Designing a minibinder for a DUF1801 domain-containing protein

The target is a DUF1801 domain-containing protein from Gammaproteobacteria.

Target sequence: MNHAVKARFDEYPKHVRIRIEELRNIVLTIASELKLGEVEESLKWGEPSYSVKTGSPVRMDWKQKTPSRYYLFFNCQTKLVDTFRELYGEELVFQGNRAIVLSLSKALPE

Starting binder sequence: SIIRSIIKIAAILGRIRYLRRNRRRGRSSREEIEELEAELFRIFAEEGEDAERLAFALARRLLSQ

A model of the two together, with the target as the first chain:
């Protein structure tokens, strides 16, 4: 784990850290399954960020201001969030053009 | 899960976009794009009766960038 990202993960409450690690594991597993090459783990604007040279970056975070939620972010220029809203708008909560909002009180939606 | 599907779709589209921009890398890029498109279709086909129509609309919108 990258040093700055580890420091950010260490700031999360334990129950939040478990949920952000779940997202991290999904990202890393998919990169391996698709053979996308090495995943660059870094901190971008204070948020854990995962990118490959040949792929779409994703970010994730928990914000103290919204303590019951955590977030999966995508690049707003890719229109991914708008498309996912069309596909999963009844199952997922979205914020603006770049975030999926996840509840700490629920498992990831099936 | 839906979140896993979303992350996988985003990764596939990013890879296809990269390979299209770098087409001069030869035949393996074309084959990889075809395999990735097939995988994308499989994900969308699992989404139900209207998945084919949604997959078509999604592909046009996202891959035309």
């Amino acid at each position: 784990m990258n040093h700055a990202v580890k420091a950010r993960f260490d700031e999360y409450p334990k129950h939040v850290r478990i949920r952000i690690e779940e997202l991290r594991n999904i990202v890393l597993t998919i990169a391996s399954e698709l053979k996308l090459g090495e995943v660059e783990e870094s901190l971008k604007w204070g948020e854990p960020s995962y990118s490959v040279k040949t792929g779409s970056p994703v970010r994730m975070d928990w914000k103290q201001k919204t303590p019951s939620r955590y977030y999966l972010f995508f690049n707003c220029q890719t229109k991914l969030v708008d498309t996912f809203r069309e596909l999963y708008g009844e199952e997922l909560v979205f914020q603006g053009n770049r975030a999926i909002v996840l509840s700490l009180s629920k498992a990831l939606p099936e | 899960s839906i979140i896993r599907s979303i992350i996988k779709i985003a990764a596939i589209l990013g890879r296809i976009r990269y390979l299209r921009r770098n087409r001069r890398r030869g035949r393996s890029s074309r084959e990889e794009i075809e395999e990735l498109e097939a995988e994308l279709f499989r994900i969308f086909a699992e989404e139900g009766e209207d998945a084919e129509r949604l997959a078509f609309a999604l592909a046009r919108r996202l891959l035309s960038q």

Every structure and binding effect described here is computed, not measured.

Q: What do the swaps I2M/A11P/Q65F do to the starting binder?

A: Predicted binding is reduced, and the binder docks differently. In its first helix, I2 lies against target Y88, E91, L92 and E110, whereas M2 meets target T78. Binder positions 11 and 65 lose their faint contacts. Proline may disturb the helix, though its effect is not isolated.

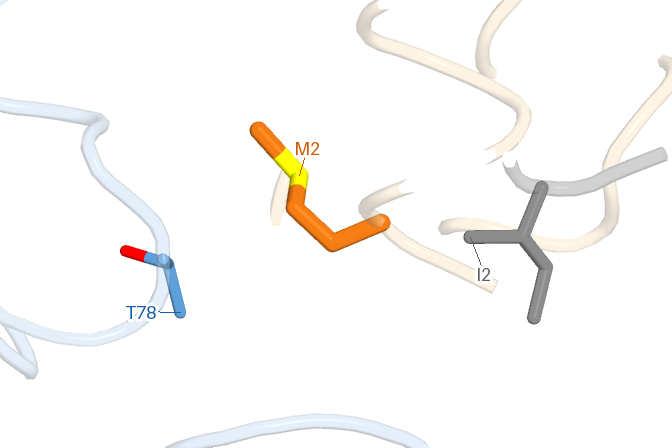
I2M beside target T78, earlier binder superimposed, with the old side chain gray, the new one orange and target residues blue. Here and below, any dashes link polar atoms that lie close in one sampled model; only those that persist from model to model count as bonds in the text.

Q: How does the starting binder respond to I6F/Y18N/L54W?

A: Predicted affinity falls. Binder I6 nestles among target F74, F84, Y88 and I100, but F6 keeps only F84 and I100, suggesting that a ring fits poorly here. Binder N18 adds a hydrogen bond to the backbone of target T54, and third-helix W54 retains leucine's contact with target L87.

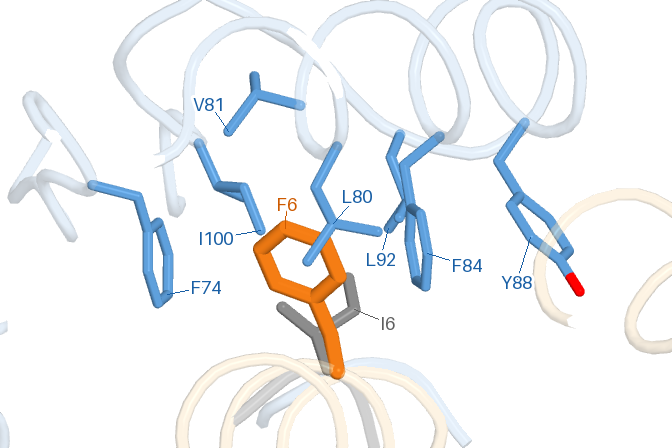
I6F among target F74, F84, Y88 and I100.

Q: What about I3M/K8R/R17M?

A: This design is predicted to destabilize the complex. Binder M3 keeps target L108 and P109 but gives up L92, I100 and L102, a possible cost in hydrophobic burial. Binder R8 preserves lysine's salt bridge to target E33, and M17 settles against target T78.

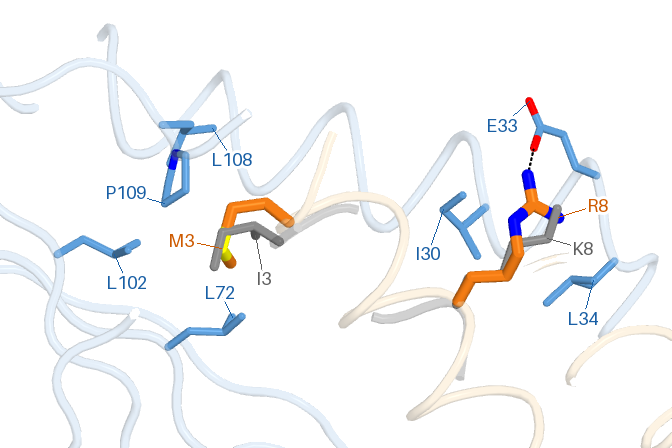
I3M and K8R with target I30, E33, L34, L108 and P109.

Q: Where does S1G/I2V/L36Y take the design?

A: Predicted binding is reduced. Binder G1 and V2 gain backbone hydrogen bonds to target E110, and second-helix Y36 gains one to the backbone of target L34. However, the shorter V2 loses target E91, while binder I3 and I7 lose target L102 and I26. The added bonds apparently cannot offset the lost packing.

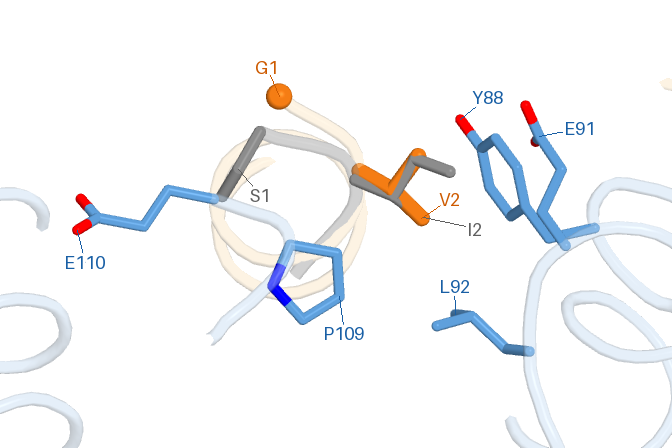
I2V and S1G with target Y88, L92, P109 and E110.

Q: And I6V/K8R/E34D?

A: Predicted binding is essentially unchanged, so the starting binder remains the current lead. Binder V6 reaches the same target residues as isoleucine. R8 loses target L34 but holds the bridge to E33, and binder position 34 makes no lasting contact either way. These conservative swaps seem tolerated together.

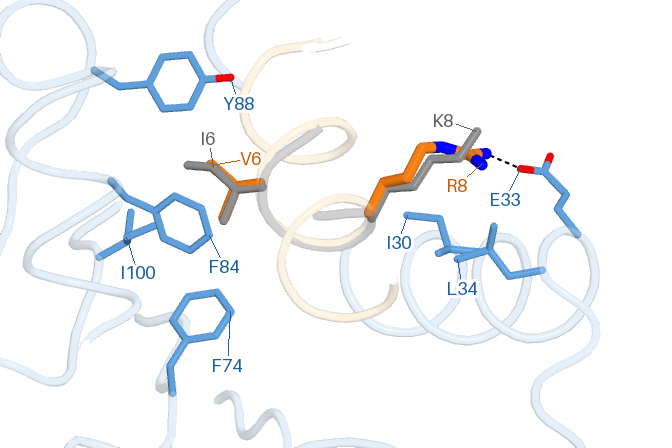
I6V and K8R with target E33, F74, F84, Y88 and I100.

Q: What comes of I3M/A10N/F44M?

A: Predicted affinity rises, and this design becomes the current lead. Binder M3 trades target L92 and P109 for L72, this time retaining I100, L102 and L108. N10 keeps alanine's contacts with target F74 and L80. On the second helix, M44 rests on target L87, which phenylalanine only grazes. Flexible methionines may suit these hydrophobic surfaces, but I3M also appears in a design predicted to be weaker, and no swap earns the credit alone.

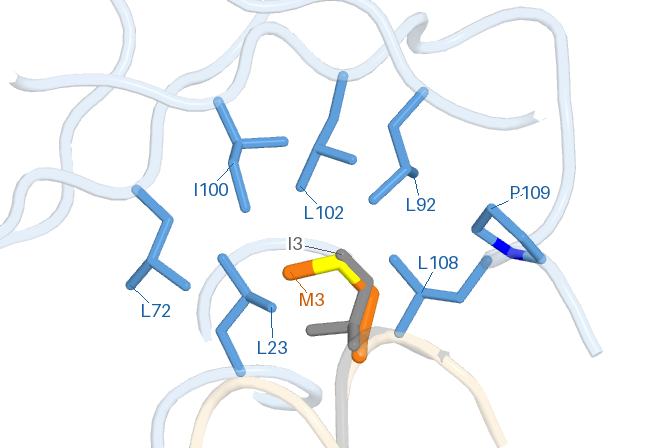
I3M with target L72, I100, L102 and L108.

Q: How does the current lead fare with R15Y/L58I/R61Y?

A: Its predicted affinity falls. Binder Y15 stays beside target L36 and T54. On the third helix, I58 loses leucine's hold on target T83, E86 and L87. Neutral Y61 gives up arginine's salt bridge to target E86 and contacts T78 and L80 instead. Loosening this helix plausibly contributes.

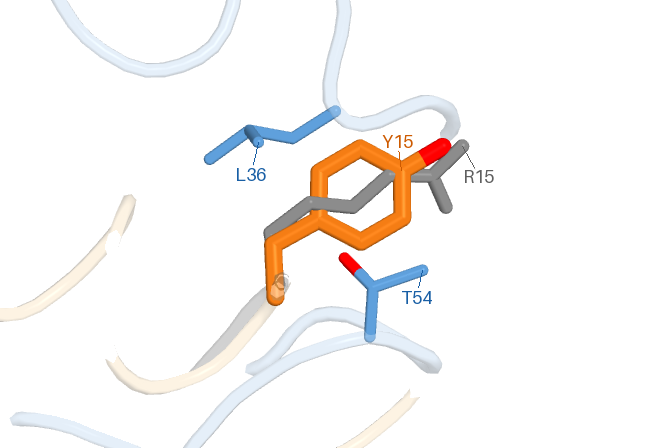
R15Y beside target L36 and T54.

Q: What happens with I7F/R15L/L58I?

A: Predicted binding is sharply reduced, and the binder takes another orientation. F7 leaves the hydrophobic patch of target I26, V27, I30 and L72, and L15 leaves target L36 and T54. Binder I58 now occupies much of that patch. Phenylalanine may be too bulky at position 7, though the rearrangement obscures the cause.

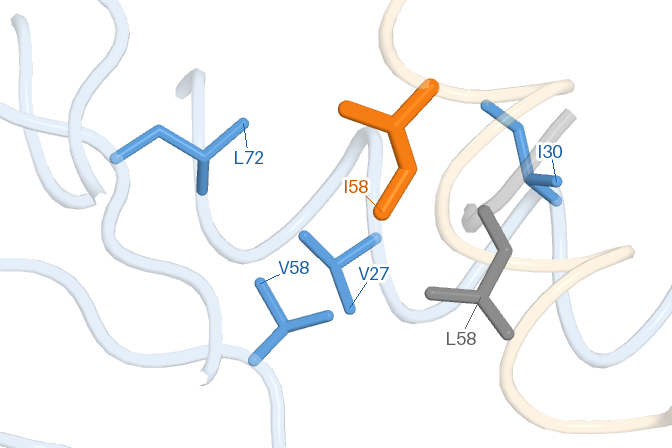
L58I with target V27, I30, V58 and L72, earlier binder superimposed.

Q: What follows from I2V/M3A/R4V?

A: Predicted affinity drops steeply. The binder repositions, and none of these residues keeps a lasting contact. The swaps shorten the hydrophobic side chains at positions 2 and 3 and remove R4's salt bridge to target E33, which probably unmoors the start of the first helix.

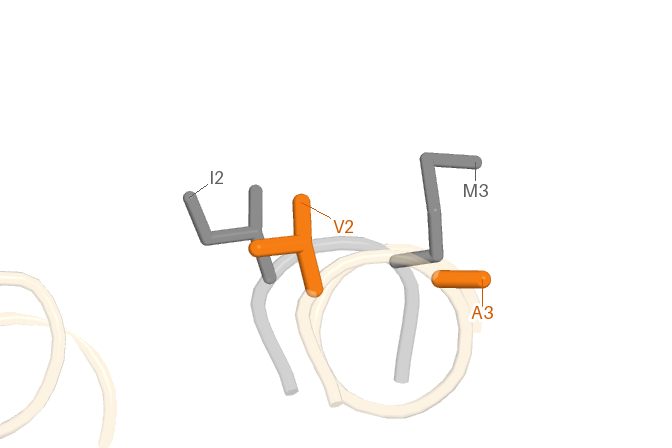
I2V and M3A, earlier binder superimposed, with no target residues drawn.

Q: How about I6V/I43T/A51S?

A: Predicted binding is improved, making this design the current lead. Binder V6 preserves the contacts with target F74, F84, Y88 and I100. Second-helix T43 just brushes target Y88, and S51, in a loop, stays off the interface. The contacts do not explain the gain, and I6V appears earlier in a design with no predicted benefit.

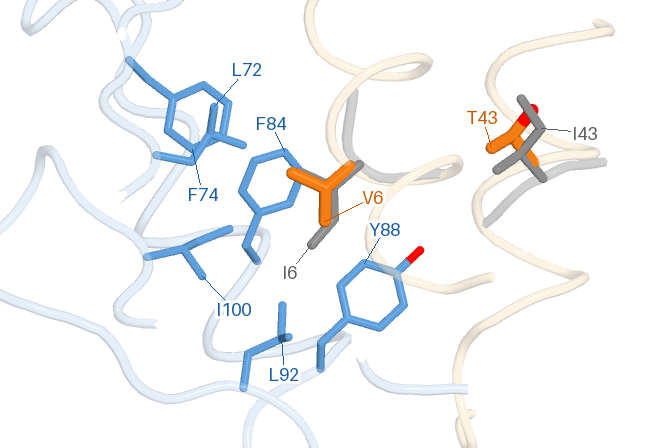
I6V and I43T with target F74, F84, Y88 and I100.

Q: What is the effect of L13A/M44K/D50N?

A: The design is predicted to destabilize the complex greatly. Binder A13 still touches target L80, but with a smaller side chain. K44 loses methionine's contact with target L87, and position 50 remains off the interface. Less hydrophobic cover, with a charge introduced near leucine, is a plausible explanation.

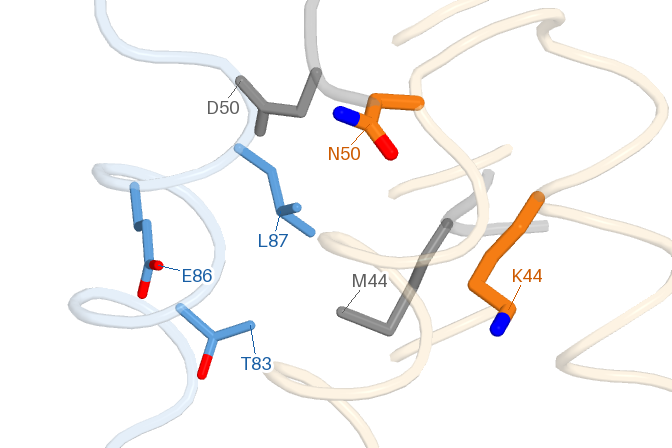
M44K and D50N with target T83, E86 and L87.

Q: What does R4A/V6I/K8R do?

A: Predicted affinity falls a long way, and the binder shifts, with all the swapped positions losing contact. I6 and R8 have each been tolerated before, so suspicion falls on A4. Alanine cannot replace arginine's bridge to target E33 or its reach across I26 and I30.

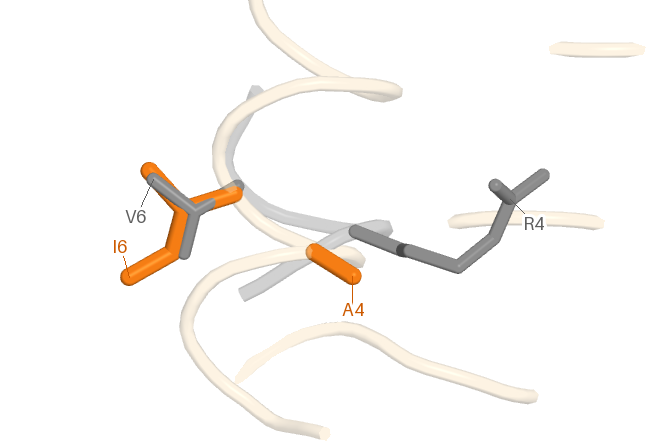
V6I and R4A, earlier binder superimposed, with no target residues drawn.

Q: And K8Q/M44E/L62I?

A: Predicted binding is much reduced, with a different docking arrangement. Binder Q8 leaves target I30 and L34, E44 leaves target L87, and third-helix I62 moves from target L80 and T83 to L102. Either charge at position 44 now accompanies a large predicted loss, suggesting a preference for a nonpolar side chain.

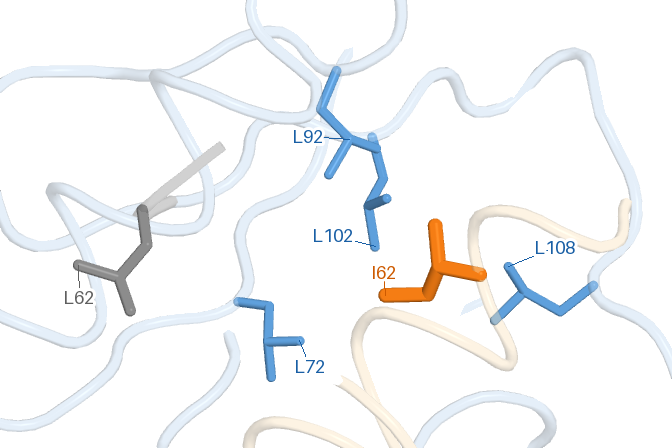
L62I with target L72, L92, L102 and L108, earlier binder superimposed.

Q: How does R4V/V6F/N10Y turn out?

A: It is predicted to destabilize the complex severely. The binder reorients, and V4 and F6 lose contact. In the current lead, N10 touches target F74 and L80 and hydrogen bonds to the S56 backbone, whereas Y10 merely skims target K79. The rings may crowd the interface while R4's salt bridge is also lost.

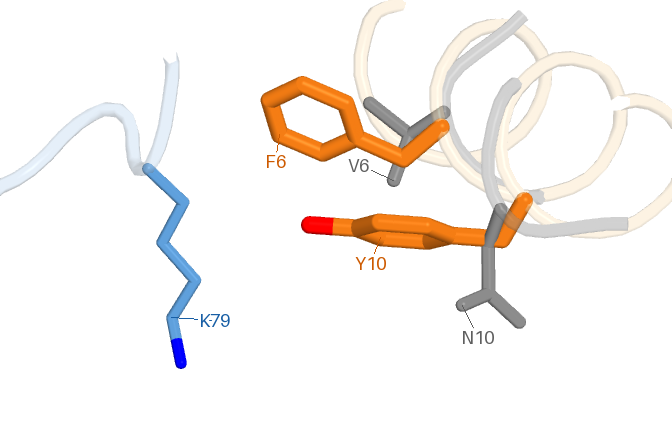
N10Y and V6F with target K79, earlier binder superimposed.

Q: What results from R23F/E47S/L58I?

A: Predicted affinity plunges. Binder loop position 23 stays off the interface, S47 loses glutamate's contact with target Y88, and I58 moves to target V27, I30 and V58 as the binder docks differently. Every design containing L58I is predicted to be weaker, hinting that leucine's shape matters, although this swap never occurs alone.

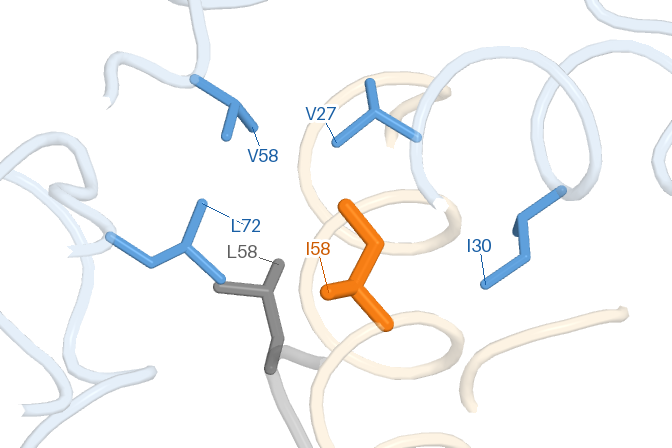
L58I with target V27, I30, V58 and L72, earlier binder superimposed.

Q: What do V6A/I9T/Y18S bring?

A: Predicted binding is greatly reduced, and the binder sits differently. A6 leaves the pocket around target F74 and F84, T9 loses target F84, and S18 loses target T54. Smaller or more polar side chains probably leave too little hydrophobic surface to hold the first helix in place.

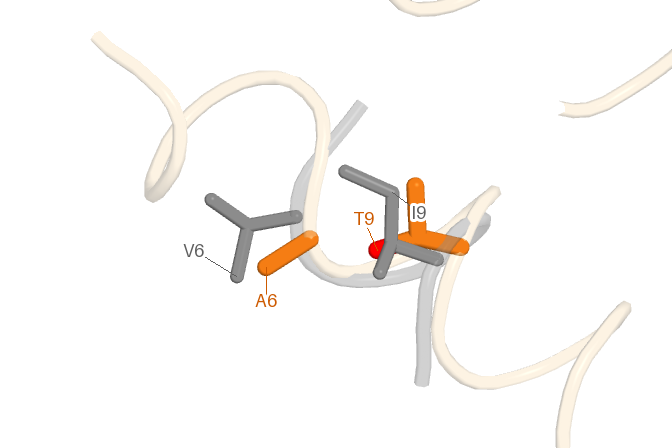
V6A and I9T, earlier binder superimposed, with no target residues drawn.

The best design overall carries I3M/I6V/A10N/I43T/F44M/A51S. Its predicted binding is improved over the start, and its interface is modelled with confidence.

Final binder sequence: SIMRSVIKINAILGRIRYLRRNRRRGRSSREEIEELEAELFRTMAEEGEDSERLAFALARRLLSQ

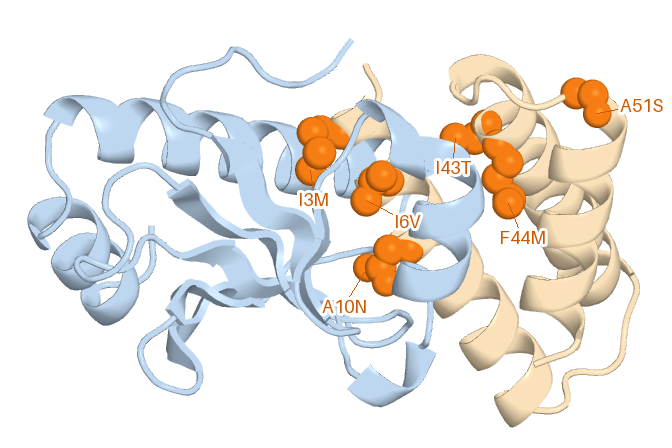
The final complex, with the target pale blue, the binder pale orange and side chains that differ from the start as orange spheres.

The predictions favor a first helix that lays medium-sized hydrophobic side chains along the target. Binder I2 covers target Y88 and L92, M3 reaches L72, I100, L102 and L108, and I7 meets I26, V27 and I30. Valine or isoleucine at position 6 fits among target F74, F84 and Y88, while binder I9 and L13 cover F84 and L80. Polar residues complete the fit: binder R4 pairs with target E33, N10 hydrogen bonds to S56, and R15 to T54.

On the other helices, the predictions favor nonpolar M44, L58 and L62 against the target stretch from L80 to L87, with binder R61 pairing with target E86. They disfavor shortening positions 2 to 4, phenylalanine at 6 or 7, alanine at 6, a charge at 44 and isoleucine at 58. Because the swaps come in groups, each preference remains an inference.